# Minibinder variants against the cell division protein SepF

The starting design is a 75-residue minibinder that lays its first strand along SepF, with further strands and its second helix also facing the target. All structures and outcomes here are model predictions, so experiments might show different effects on binding.

Target sequence: MFASQYSPLEIVLLKPERIEEMEQAVQWLQRHSTVVVDMALLDDSNAQRFIDFLSGAVWSLDGSIQRVSDEVIVAAPMAIRLTSGSEAETEI

Starting design: MEIILKNITKEADGVYRILLAVVTEKGTRYFNVILEDGKYRVKQSDDEEEVFKYDDEFEEVSIEEFNEMIEEVDQ

This is the structural model for those sequences.
Amino acid sequence: MFASQYSPLEIVLLKPERIEEMEQAVQWLQRHSTVVVDMALLDDSNAQRFIDFLSGAVWSLDGSIQRVSDEVIVAAPMAIRLTSGSEAETEI
Amino acid sequence: MEIILKNITKEADGVYRILLAVVTEKGTRYFNVILEDGKYRVKQSDDEEEVFKYDDEFEEVSIEEFNEMIEEVDQ
Repeated sequence: MFASQYSPLEIVLLKPERIEEMEQAVQWLQRHSTVVVDMALLDDSNAQRFIDFLSGAVWSLDGSIQRVSDEVIVAAPMAIRLTSGSEAETEI
Repeated sequence: MEIILKNITKEADGVYRILLAVVTEKGTRYFNVILEDGKYRVKQSDDEEEVFKYDDEFEEVSIEEFNEMIEEVDQ
């Protein structure tokens, strides 16, 4: 009988050129992969739409999402914890 | 077992570095993973500074081999 069940850690890199590729990102998350999205090829409007769509999917899957730079976000399933850049700094 | 993504950086166009900590009852194992062109290059150790600070001794592995490395931390 199985004693421990860990999903394989799969990290998928996506560099979408079109907003429609956001569906591929969600499909990987549904398969319990961690998805790194480089949005450098999207304009600002489509980048925000991509983030919003992926955030909704992540929330429904009990995962987490974090923007790690101006161009890169990471979305992870529940089994993976994200620790960097998770809180906004308060300035005086 | 808890897998923590500590940091992700874009090193160059198409080259990404991922820093991981895998926490178990036995302790923490650290991984430095370079993703390029669908390939994984991985460095691991119990010494966080050695793994994260120095760019040597990387091993090219498949996703299956990488997952075996992760699973072996808890064994």

On binder strand 1, I3 and L5 form backbone hydrogen bonds with the target's R81–T83 segment. On strand 2, Y16 and I18 rest against target L13 and I11, while helix 2 meets target P8, L9 and E10. Salt bridges join binder E2 to target R81, binder K10 to target D38 and E71, and binder D13 to target K15.

Each variant is built from, and compared with, the best design so far, called the template.

## 1. Y16A+Y40T

Applied to this binder, Y16A+Y40T is predicted to be highly detrimental to binding. In the template, binder Y16 touches target L13 and hydrogen-bonds to D38, while binder Y40, on strand 4, bonds to the target's I11 backbone. Without the two rings, no reliable complex emerges.

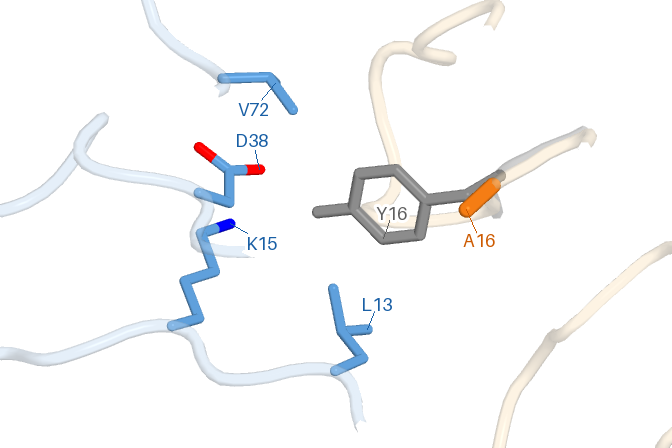
Y16A overlaid on the template's pose, with the old side chain gray, the new one orange and target L13, K15, D38 and V72 blue. Here and below, any dashes link polar atoms that lie close in one sampled model; the text follows the consensus of the predictions, so the two can differ.

## 2. L5D+I8Y

With L5D+I8Y, predicted affinity falls sharply. Binder L5 normally lies against target I80 and L82, and binder I8 against target V74. The variant cannot be placed with confidence, perhaps because this nonpolar surface rejects a charge, a bulky ring or both.

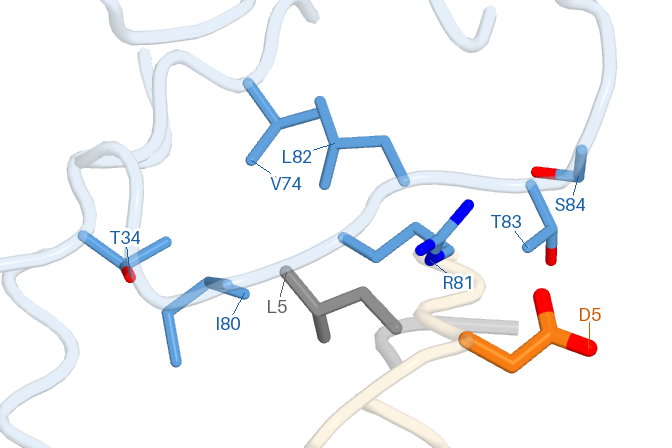
L5D overlaid on the template's pose, near target T34, V74, I80 and L82.

## 3. I4N+I8V

In silico, I4N+I8V should raise affinity. Binder N4 touches target R81 and T83, as isoleucine did. V8 keeps target V74 and adds V68, and binder K10 gains target V72. The smaller valine may let the strand settle closer, though neither edit is tested alone. This variant becomes the template.

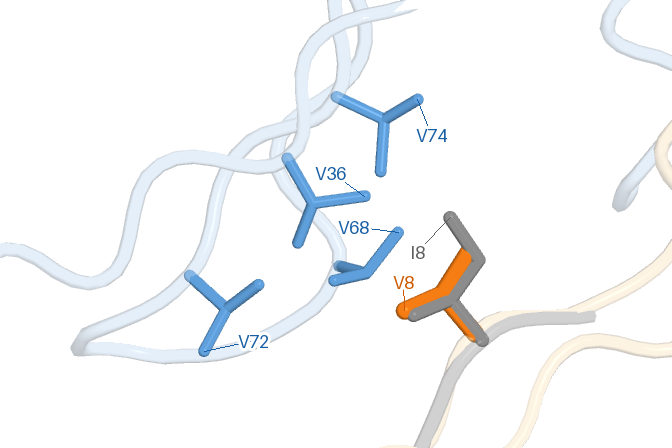
I8V beside target V36, V68, V72 and V74.

## 4. N4I+Y16F

Against the template, N4I+Y16F is predicted to bind better. The restored I4 keeps the same target neighbours. Binder F16 gives up the hydrogen bond to target D38, but still touches L13 and D38 and adds V36 and V72. A ring without a hydroxyl plausibly suits this largely nonpolar patch, although I4 may also contribute. Both edits are carried forward.

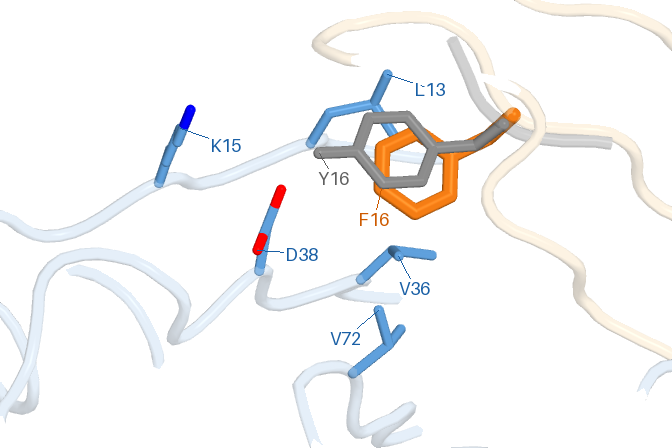
Y16F among target L13, V36, D38 and V72.

## 5. V8M+N67F

In the V8M+N67F variant, modelled binding is far weaker than in the template. Binder N67, on helix 2, touches target S7 and P8 and hydrogen-bonds to the L9 backbone, a bond phenylalanine's side chain cannot make. Methionine may also crowd target V74. No dependable binding arrangement is found.

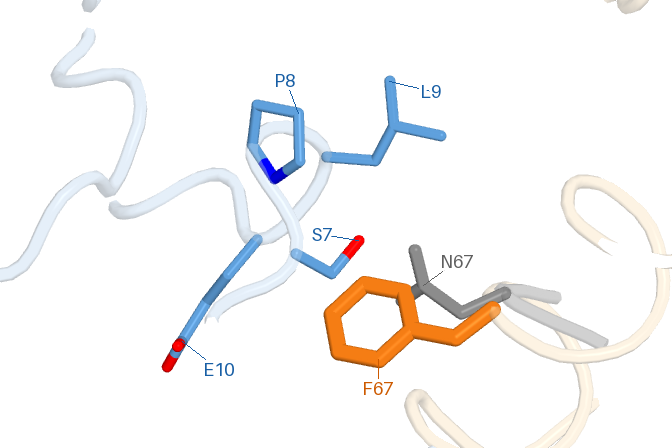
N67F beside target S7, P8, L9 and E10.

## 6. I3V+I70V

Applied to the template, I3V+I70V is predicted to be detrimental to binding. Binder position 3 loses target P8 and L9 but retains I80 and the backbone bond to R81. Position 70, on helix 2, keeps target L9 and loses P8. The shorter side chains appear to leave this patch less well covered.

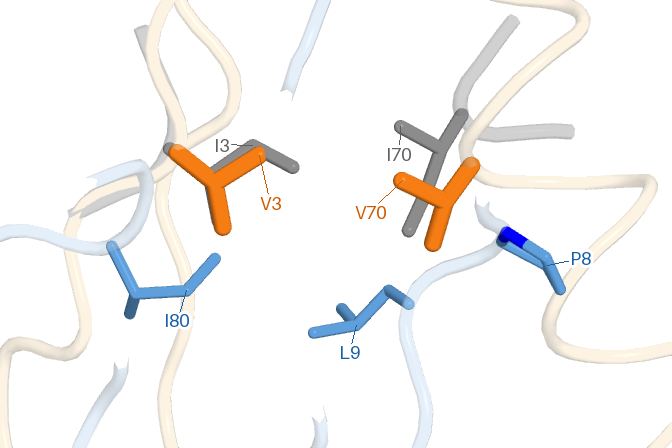
I3V+I70V around target P8, L9 and I80.

## 7. I3F+V8I

With I3F+V8I, computed affinity drops steeply. Binder F3 retains target P8, I80 and the R81 backbone bond but loses L9, while I8 touches target V74 as valine did. These modest changes do not explain the size of the drop.

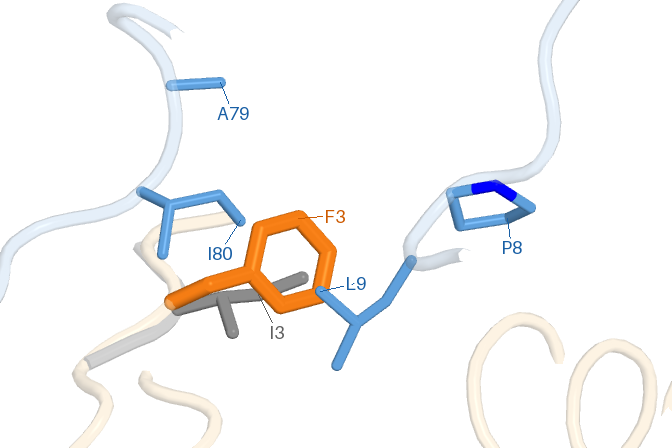
I3F near target P8, L9, A79 and I80.

## 8. F16L+I70L

In silico, F16L+I70L should lower affinity greatly. Where binder F16 spans target L13, V36, D38 and V72, leucine reaches only L13. Binder L70 keeps target L9 but loses P8. Both replacements are hydrophobic, which suggests that shape and reach matter too.

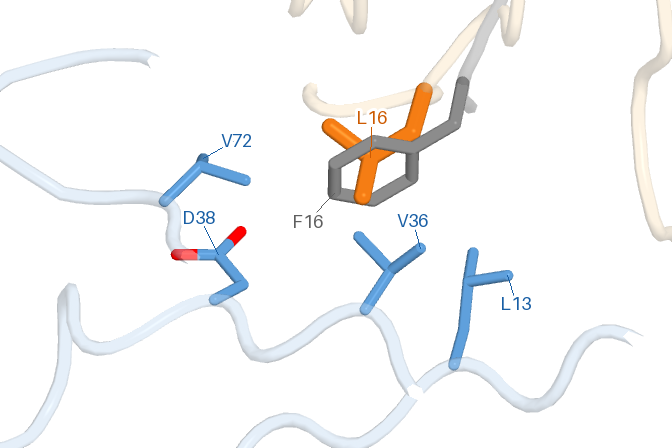
F16L facing target L13, V36, D38 and V72.

## 9. F66I+I70N

Compared with the template, F66I+I70N is predicted to bind far worse. Binder F66 and I70 both cover target L9, and I70 also meets P8. Shrinking one and making the other polar probably undermines the helix's nonpolar face, and the variant's placement is uncertain.

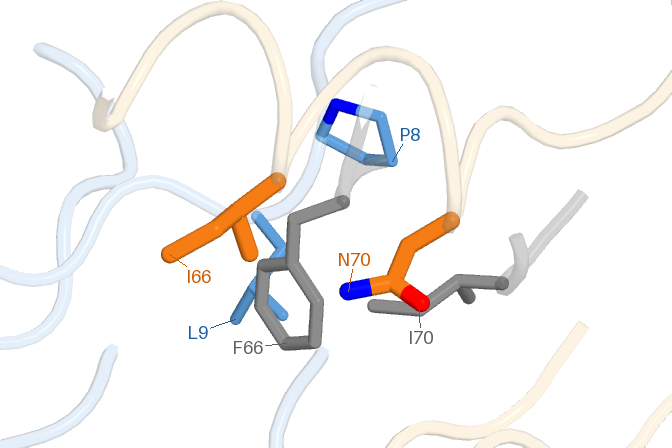
F66I+I70N beside target P8 and L9.

## 10. T9S+L35D

In the T9S+L35D variant, binding is expected to be much weaker than in the template. Binder position 9 makes no lasting target contact with either side chain. On strand 3, L35 touches target I11 and L13, whereas aspartate retains only L13. A charge against these nonpolar residues is the likelier cause.

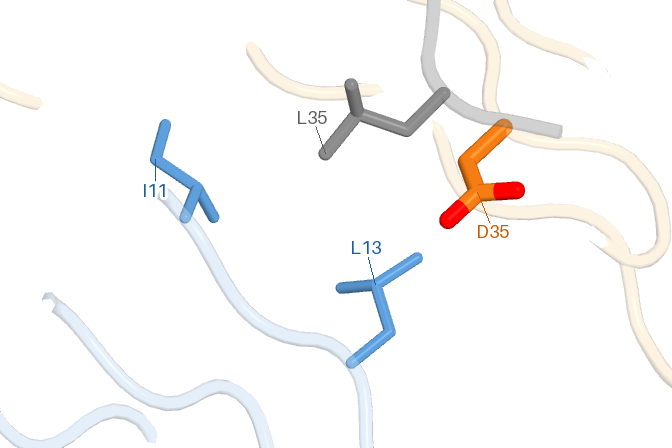
L35D next to target I11 and L13.

## 11. T9F+F16K

Applied to this binder, T9F+F16K is predicted to harm binding severely. Binder T9 has no stable target contact to lose, but lysine replaces the ring that covers target L13, V36 and V72. No convincing complex forms, suggesting that any attraction to target D38 is too little to compensate.

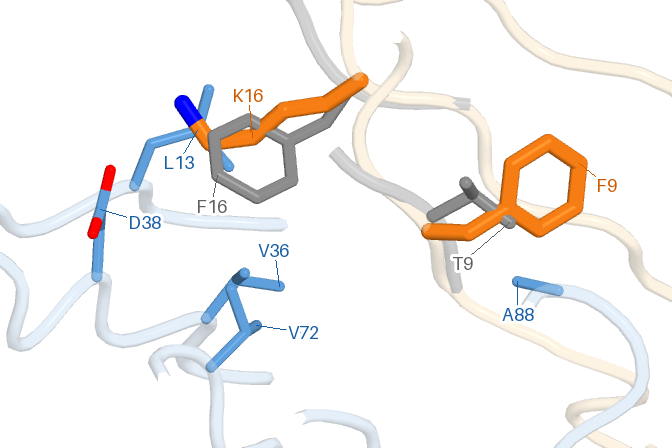
T9F+F16K overlaid on the template's pose, with target L13, V36, D38, V72 and A88.

## 12. L20M+I63Q

With L20M+I63Q, predicted affinity rises. On binder strand 2, L20 only grazes target L9, while the longer methionine rests against it. On helix 2, Q63 replaces a nonpolar contact with target E10 by a hydrogen bond, a more natural match for a carboxylate. Either edit could account for the gain, and both enter the template.

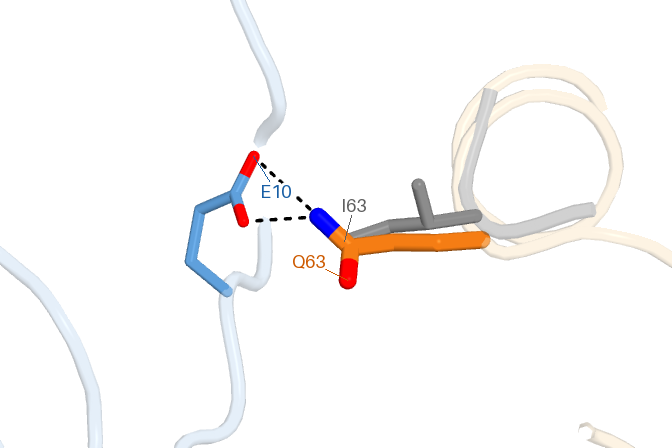
I63Q beside target E10.

## 13. Y40A+F66K

In silico, Y40A+F66K should cut affinity sharply. Binder Y40 now only brushes target I11, but F66 sits on target L9. A charged lysine probably suits that leucine poorly, though losing the tyrosine may matter too. The variant has no well-defined position on the target.

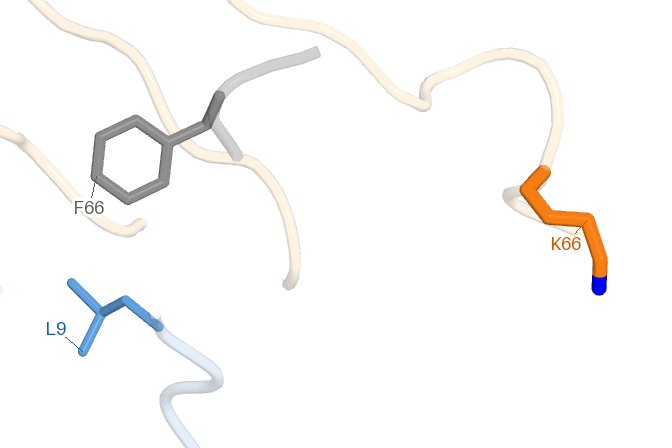
F66K overlaid on the template's pose, next to target L9.

## 14. L5M+V8Y

Relative to the template, L5M+V8Y is predicted to bind far worse. Binder M5 keeps the old contacts and adds target I11 and T34. Y8 adds target V68, L82 and a hydrogen bond to the T83 backbone. Elsewhere, binder I3 and I70 lose target P8, and binder N67 loses target S7. The larger side chains may gain local contacts at the expense of the overall fit.

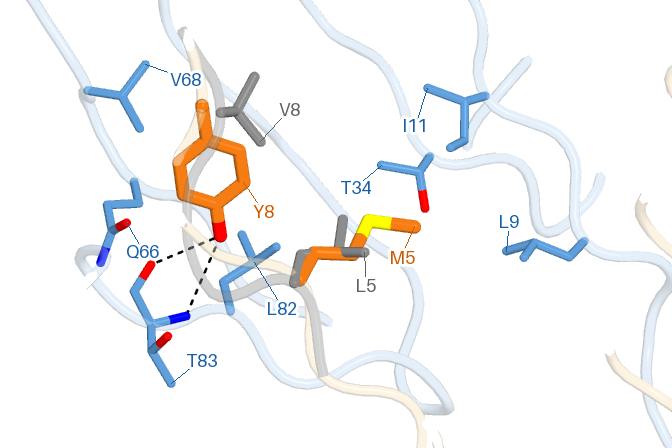
L5M+V8Y among target I11, T34, V68, L82 and T83.

## 15. L5V+N67A

In the L5V+N67A variant, computed binding is weaker than in the template. Binder V5 preserves the backbone pairing and touches target L82, but no longer reaches I80. A67 touches target L9 while losing the hydrogen bond to its backbone and the contacts with S7 and P8. Either loss could loosen the interface.

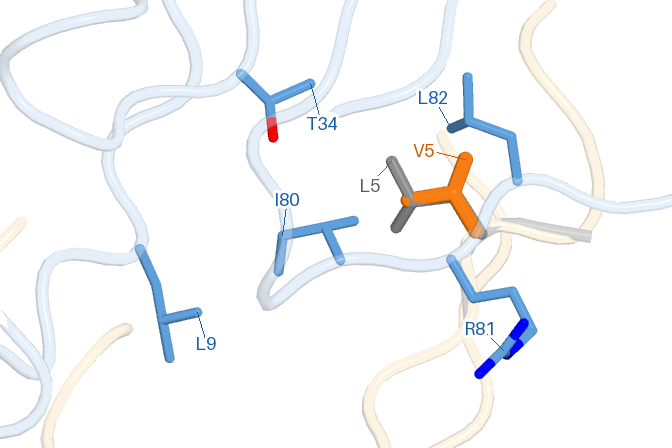
L5V near target I80, R81 and L82.

## 16. E2Y+N67V

Applied to the template, E2Y+N67V is predicted to be very damaging to binding. Binder Y2 leans on target R81 without glutamate's salt bridge. V67 touches target L9 without asparagine's hydrogen bond, and loses S7 and P8. Simple packing seems a poor substitute for these polar interactions.

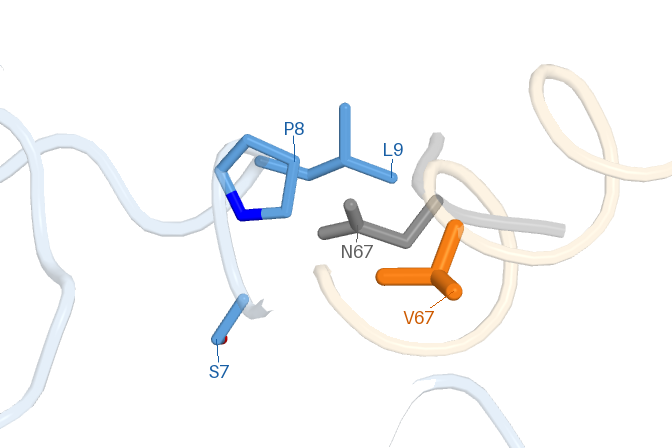
N67V beside target S7, P8 and L9.

## 17. D13Y+N67W

With D13Y+N67W, modelled affinity falls a long way. In a binder loop, Y13 removes a negative charge near target D38 but also the salt bridge to target K15. W67 touches target P8 and L9 without the backbone hydrogen bond. Binder I3, I70 and E71 all lose target P8, possibly displaced by the large ring.

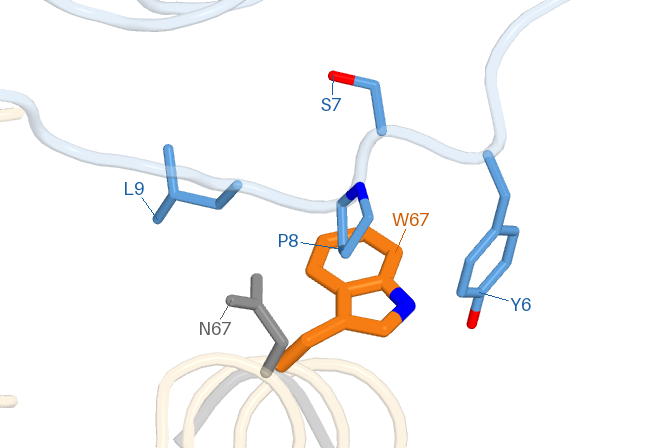
N67W near target Y6, S7, P8 and L9.

## 18. L5S+L35F

In silico, L5S+L35F should lower affinity markedly. Binder S5 keeps the backbone bonds to target R81 and T83 but loses I80 and L82. F35 retains target L13 and loses I11. Backbone pairing apparently cannot make up for the missing nonpolar contacts.

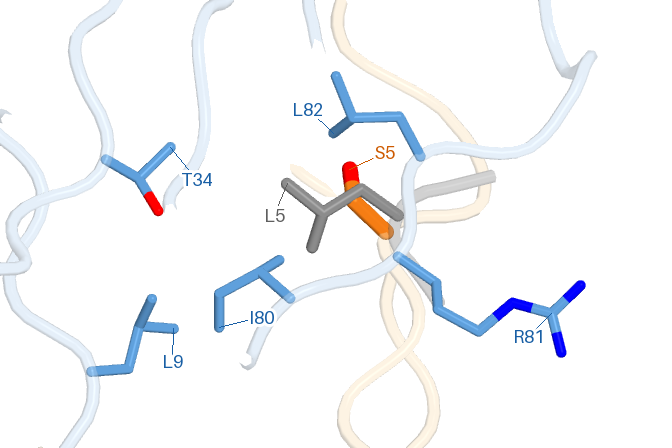
L5S near target I80, R81 and L82.

## The final design

Variant 12 is the best overall and is predicted to bind far better than the starting design. It differs from the start by I8V+Y16F+L20M+I63Q.

Final sequence: MEIILKNVTKEADGVFRILMAVVTEKGTRYFNVILEDGKYRVKQSDDEEEVFKYDDEFEEVSQEEFNEMIEEVDQ

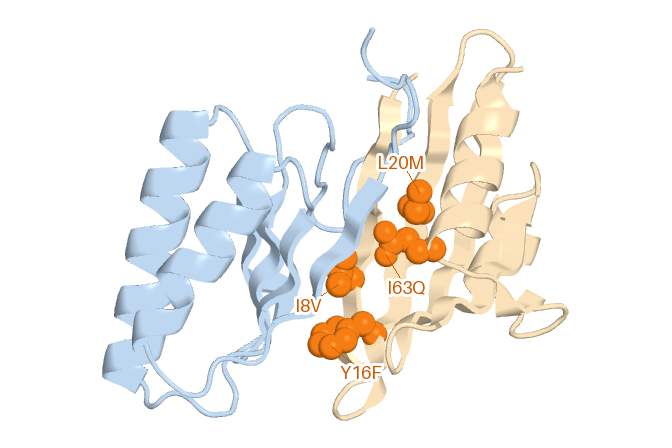
The whole final complex, with the target pale blue, the binder pale orange and side chains that differ from the start as orange spheres.

## What SepF wants from a binder

Because the edits come in pairs, preferences at single positions are inferences. The predictions favor a first strand that pairs with the backbone of target R81 and T83, carrying isoleucine at 3, leucine at 5 and a small valine at 8. Next to it, they favor binder F16 over target L13, V36 and V72, and binder L35 over target I11 and L13. Binder M20, F66 and I70 supply nonpolar cover for target L9.

The favored polar residues have specific partners: binder N67 bonds to the target's L9 backbone and binder Q63 to target E10, while binder E2, K10 and D13 form salt bridges.

The predictions argue against charges on the nonpolar patches, shortened hydrophobic anchors, bulky residues at binder position 8 and replacement of binder N67. They favor keeping strand and helix seated together, with target P8 and L9 covered, over adding contacts in one spot.